User: The target is cobalt-precorrin-6A reductase from Rhodobacterales.

Target sequence: MKLLLLAGTAEARALAERLAGNARFDPVASLAGATDRPAAYAVALRVGGFGGDAGFEKYCRDKRIEAIVDATHPFARVMPRRAQAVAARLGLRHLRLLRPGWVAGPGDDWRWVEDARSVTAAVPPGARVFLATGRQSLDGFAELARGRHLIVRVIDPPQAPFPFAQGGWLIGRPPFSIDDEIRTLRDHRIGVLVVKDSGGPTAAKLEAARALGLPVVMIRRPPPPPGARVENVEAALEWLERLP

Starting nanobody sequence: EVQLVESGGGVVQPGGSLRLSCAASGFTFDNYRMSWVRQAPGKGPEWVSSIGGIALNPLYADSVKGRFTISRDNSKNTLYLQMNSLRPEDTALYYCARDRFNGDLRRGKFLFDHSSQGTLVTVSS

Predicted complex (target, then binder):
């Protein structure tokens, strides 16, 4: 069975490792090329875009794809909708592998917002804000930055100076321990944490916010496309095993 | 060694007040959220209140909101619970707890790694 695995998450990598050597499947993993050094995959790998909706459909026809497993990041918007729509038009089997989001405990102060544009209303003026959203661009946060101090963590030294009047870049490379996160939040006198509900296994920043009593503005995921969805690699393997 | 030692329990009439204390040692107190938990006879543990290490942000169970006040004095490594307008249903063993890090945030649970032995609060006529 010719299988397209849309990758970019730890779940995608783990699924690829489980599919390696399974004679039922002929998988190709696909990465958009957002990283400088994609780690090796246990299955065949392609890197790069498909050339829009038409290019994606053409790829699926030309390669005779029979099933798509979409294991792209929970905050991806374009590819999940595209993959579901193309699979429906071509009669392909389609699954969204989408890890669960984080769930607040009774002691957490989480304030849910629908998108990055909605963050400003949830953050008091004058606040010192830690942005841990993983964005390369700050375009959506200009309004937030008015009258607020923004600390933005990035992995690599930024090419441009910090674009807002108050705040700055913070260079740091994961993984971060809870103690590291507590130290960062204390040293910068952070009053509010802003994050995406990515649901990843590393939630040290949320545990640090809980420990210190900080409110968290949690950005909701985009709604998933219609169709079959599973939350983990084992369930994805079970779904694949049920295919004719 | 992490130690939590509570005090201040006792017998009180309905409508009365008590103040519980929890002395902490063996860790950096102000890096941890601290909680009060109670267990009524024949029931499971019930979270009562929590307070963060620095920004404080006290939170309360609905059953105690407006009557109980959590506080901490980080200079004395001490957690407090002021309990006012006490009711018979507040009768329980009360203990303080330190939140454990590395809990599974996908399940929404409190995880405590250390707790005190507990002090009995009895509210009766």

Model: Every structure and binding outcome here is predicted by computation, and none is measured.

User: Numbering each chain sequentially, what does R33D do in the binder's CDR1 loop?

Model: It brings a large predicted loss, so the start remains the working design. Arg33 lies against target Gly107, Arg210 and Ala211, hydrogen-bonding to the backbones of Gly107 and Ala211. An acid might seem a better neighbour for Arg210, yet the variant has no reliable docking. Aspartate is probably too short to span this patch.

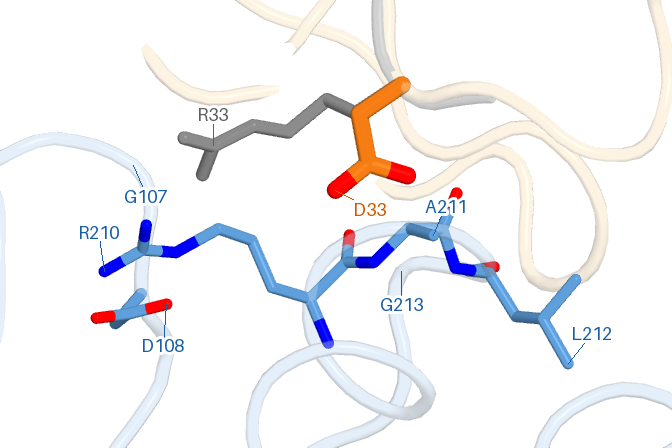
R33D overlaid on the earlier pose, with the old side chain gray, the new one orange, and target residues including Gly107, Arg210 and Ala211 blue. Only one of the repeated predictions is pictured each time, with dashes for its possible hydrogen bonds; the text counts only contacts that most of the models share.

User: What about N102T, in CDR3?

Model: Predicted affinity increases, and the swap is kept. Asn102 reaches Glu207, on a target helix, only through its backbone. Thr102 retains that hydrogen bond and adds one from its hydroxyl. This plausibly outweighs the bonds that binder Asn57 loses to target Asp109 and Gly213.

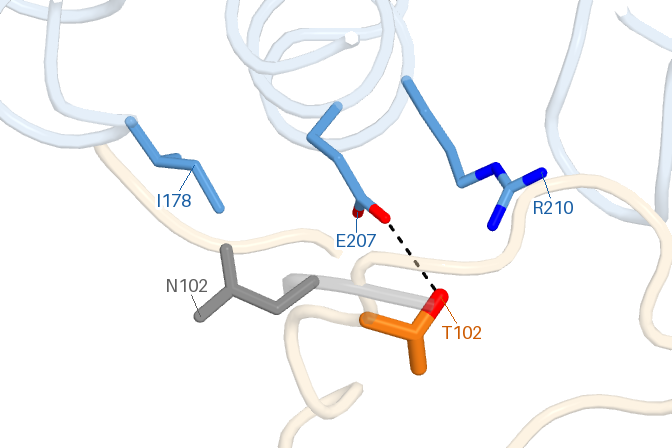
N102T with target Ile178, Glu207 and Arg210.

User: How does N31L fare in CDR1?

Model: This variant is expected to be a much weaker binder, so Asn31 stays. Asparagine rests against Ile182 and hydrogen-bonds to Arg186, a turn apart on a target helix. Leucine's side chain cannot make that bond, which may matter, though the variant's placement is too uncertain to show new contacts.

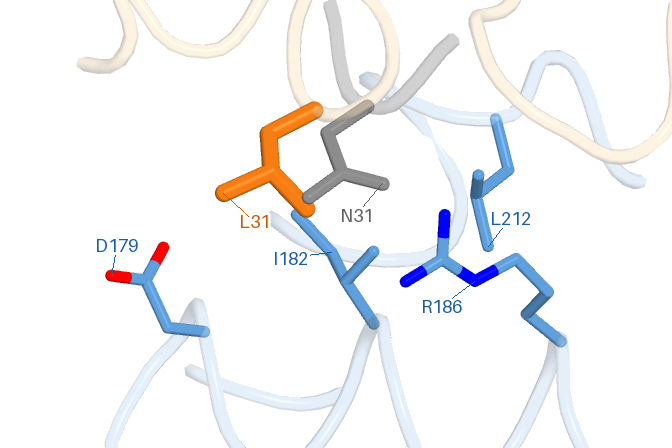
N31L beside target Asp179, Ile182, Arg186 and Leu212.

User: And I54L, in CDR2?

Model: That is a predicted gain, and it joins N102T in the working design. Ile54 contacts target Arg186 and Leu212. Leu54 keeps the backbone hydrogen bond with Leu212 but nestles against Leu212 and Leu214, while binder Arg33 slips off target Gly107. Branching farther from the backbone seems to suit this hydrophobic pair.

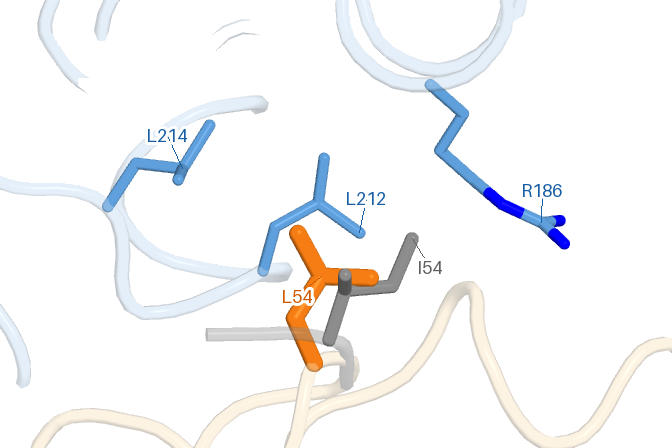
I54L among target Arg186, Leu212 and Leu214.

User: What happens next door with G53Y?

Model: Predicted binding is far weaker, and the swap is dropped. The backbone of Gly53 hydrogen-bonds to those of target Ala211 and Leu212, at the end of a helix. With tyrosine, no dependable pose emerges. Such a close approach between main chains probably leaves no room for a ring.

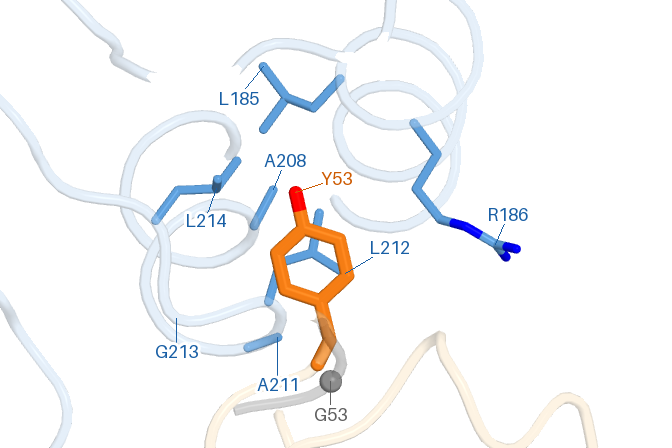
G53Y overlaid on the earlier pose, near target Arg186, Ala211 and Leu212.

User: How does the trial of Y32I in CDR1 turn out?

Model: Predicted affinity decreases sharply, so Tyr32 is retained. Either residue only grazes target Ala211. Elsewhere, binder Asp30, Asn31 and Leu56 lose their packing against target Arg186, Ile182 and Gly213, respectively, although new contacts appear, including a salt bridge from binder Arg33 to target Asp108. Direct contacts don't explain the result; the ring may support the loop's shape.

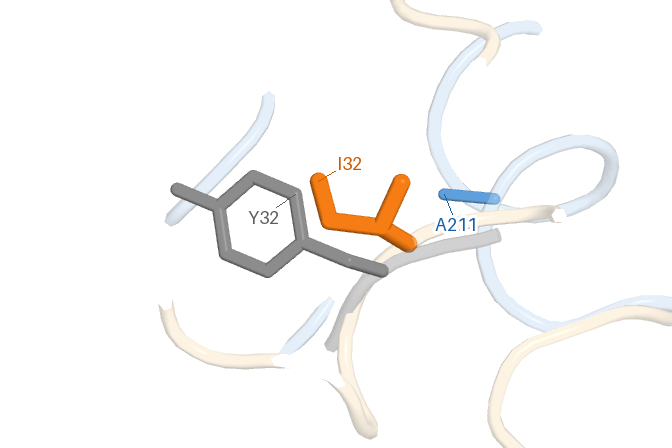
Y32I with target Ala211.

User: What does G52Y do in CDR2?

Model: It gives a large predicted loss and is set aside. Gly52 just brushes target Ala211, Leu212 and Gly213, and the tyrosine variant cannot be placed with confidence. Added bulk here could push the loop away from the target backbone.

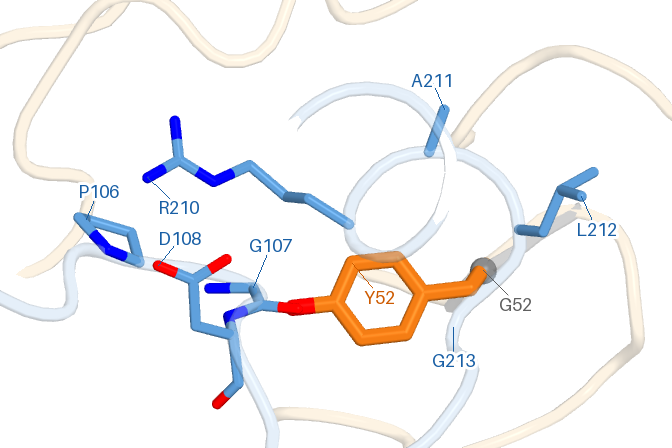
G52Y overlaid on the earlier pose, near target Gly107, Ala211, Leu212 and Gly213.

User: What about R33Y?

Model: Predicted binding is much weaker, so arginine stays. In the current working design, Arg33 shows only a backbone hydrogen bond with target Ala211. Tyrosine could in principle keep that bond, yet the variant finds no convincing pose, and the contacts leave the cause open.

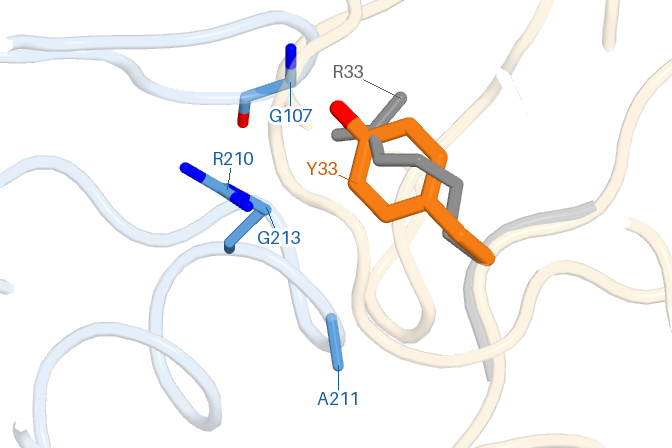
R33Y overlaid on the earlier pose, with target Gly107, Arg210, Ala211 and Gly213.

User: How does N31I compare with the working design?

Model: It is expected to be a weaker binder and is not kept. Ile31 touches target Ile182 and Arg186 but lacks asparagine's hydrogen bond to Arg186, and binder Asp30 stops packing against that arginine. Together with N31L, this suggests that hydrophobic contact cannot replace the polar bond here.

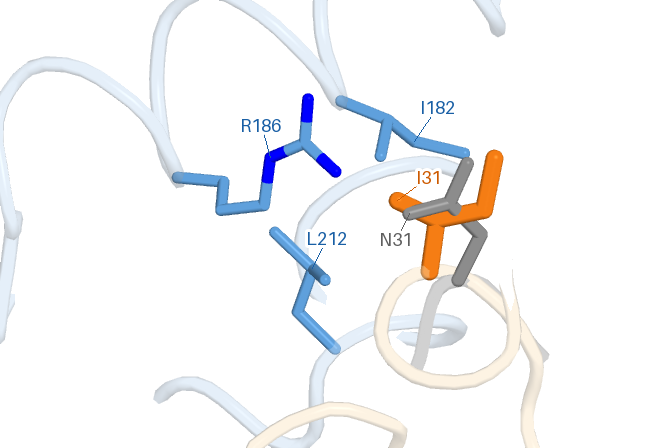
N31I beside target Ile182, Arg186 and Leu212.

User: What comes of F101L, in CDR3?

Model: Predicted binding is stronger, so the working design now carries I54L/F101L/N102T. Phe101 lies against target Ile178, Ile182 and Ala211, whereas Leu101 meets only Ile178. Binder Leu105 also loses contact with target Glu207. Fewer contacts don't explain a gain, though a smaller hydrophobic side chain may sit more easily against these helices.

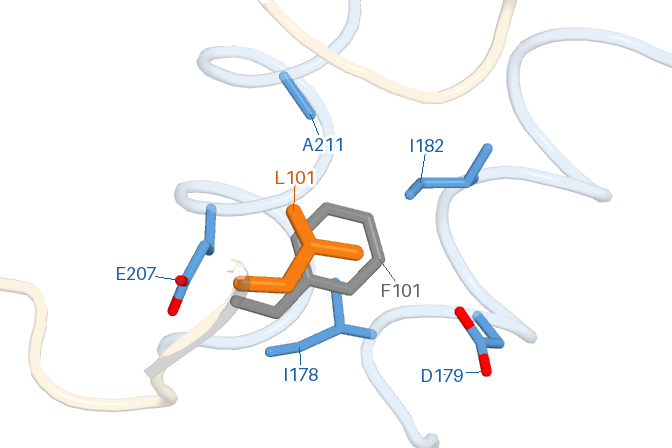
F101L with target Ile178, Ile182, Glu207 and Ala211.

User: And Y32M?

Model: The predicted loss is large, and tyrosine stays. Met32, like Tyr32, hardly reaches target Ala211. Its binder neighbour Arg33 shifts onto target Gly107, giving up a hydrogen bond to Pro106's backbone and its contact with Arg210. As with Y32I, the effect looks indirect, as though tyrosine positions the residues around it.

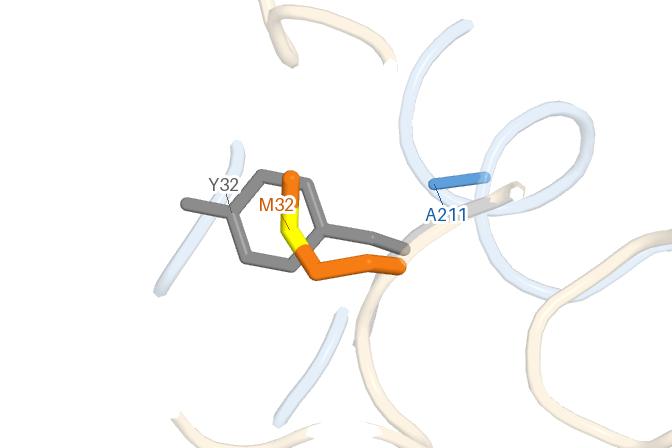
Y32M with target Ala211.

User: What is the effect of N57D, in CDR2?

Model: Predicted affinity decreases steeply, leaving the working design unchanged. Asn57 hydrogen-bonds to the backbone of target Gly107 and leans on Gly213, while Asp57 makes no lasting contact. Binder Thr102 also loses its bonds to target Glu207, although binder Arg33 picks up one to Gly107. Aspartate lacks the amide's hydrogen-bond donor and may be repelled by nearby target Asp109.

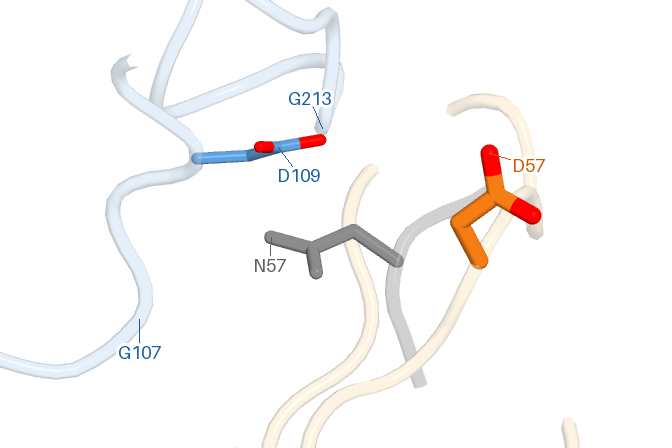
N57D near target Gly107, Asp109 and Gly213.

User: How does R33Y behave now that Leu101 is present?

Model: It is again expected to be a far weaker binder and is discarded. This time there is a pose: Tyr33 lies against target Gly107, Arg210 and Ala211 and keeps the backbone bond with Ala211. However, Arg33's hydrogen bond to target Pro106 disappears, as do binder Leu59's contact with Gly107 and binder Thr102's bonds to target Glu207. The rigid ring may unsettle the wider interface where flexible arginine fits.

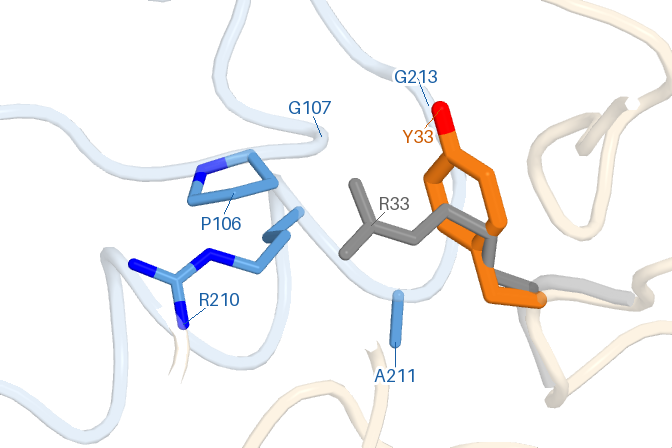
R33Y with target Pro106, Gly107, Arg210 and Ala211.

User: What about G52K?

Model: Predicted binding is far weaker, so glycine remains. Gly52 skims target Ala211, Leu212 and Gly213, and the lysine variant has no trustworthy placement. Since flexible lysine and aromatic tyrosine fare alike, limited space or a need for glycine's backbone freedom is the likely reason.

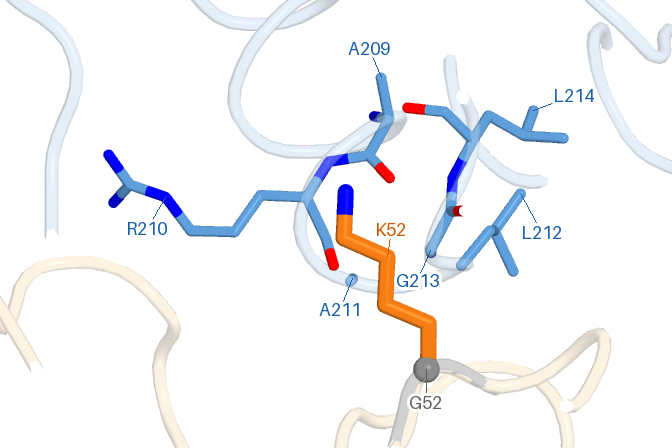
G52K overlaid on the earlier pose, near target Ala211, Leu212 and Gly213.

User: Which design comes out best overall?

Model: I54L/F101L/N102T is expected to be a much stronger binder than the start, and its interface is confidently predicted.

Its sequence: EVQLVESGGGVVQPGGSLRLSCAASGFTFDNYRMSWVRQAPGKGPEWVSSIGGLALNPLYADSVKGRFTISRDNSKNTLYLQMNSLRPEDTALYYCARDRLTGDLRRGKFLFDHSSQGTLVTVSS

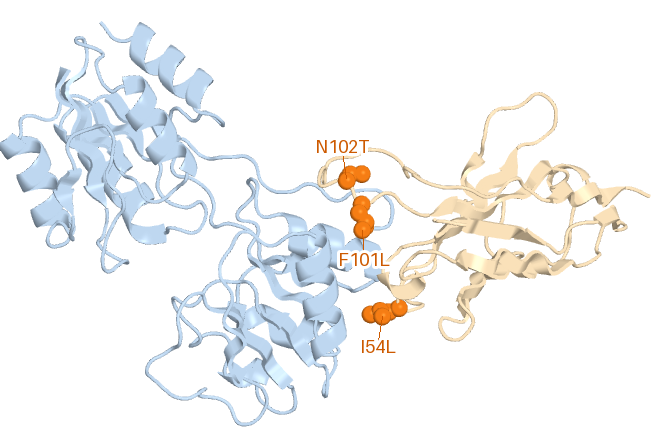
The whole final complex, with the target pale blue, the binder pale orange and the I54L/F101L/N102T side chains as orange spheres.

User: What does this target want from a binder?

Model: The predictions favor close backbone pairing of binder positions 33, 53 and 54 with the target helix end at Ala211 and Leu212. That goes with glycines at 52 and 53, and leucine at 54 against target Leu212 and Leu214.

In CDR3, they favor leucine over phenylalanine at 101, against target Ile178, and threonine at 102, bonding to target Glu207. Polar binder residues complete the site: Asn31 bonds to target Arg186, while Arg33 and Asn57 reach the target loop backbone at Pro106 and Gly107. Binder Asp30 forms a salt bridge with Arg186, and binder Leu105 lies against target Trp102, Trp110, Ala203 and Leu206, though no trial varies either position.

The predictions argue against bulk at 52 or 53, hydrophobic replacements at 31, aspartate at 33 or 57, and tyrosine at 33. They also favor keeping binder Tyr32, however little of the target it touches.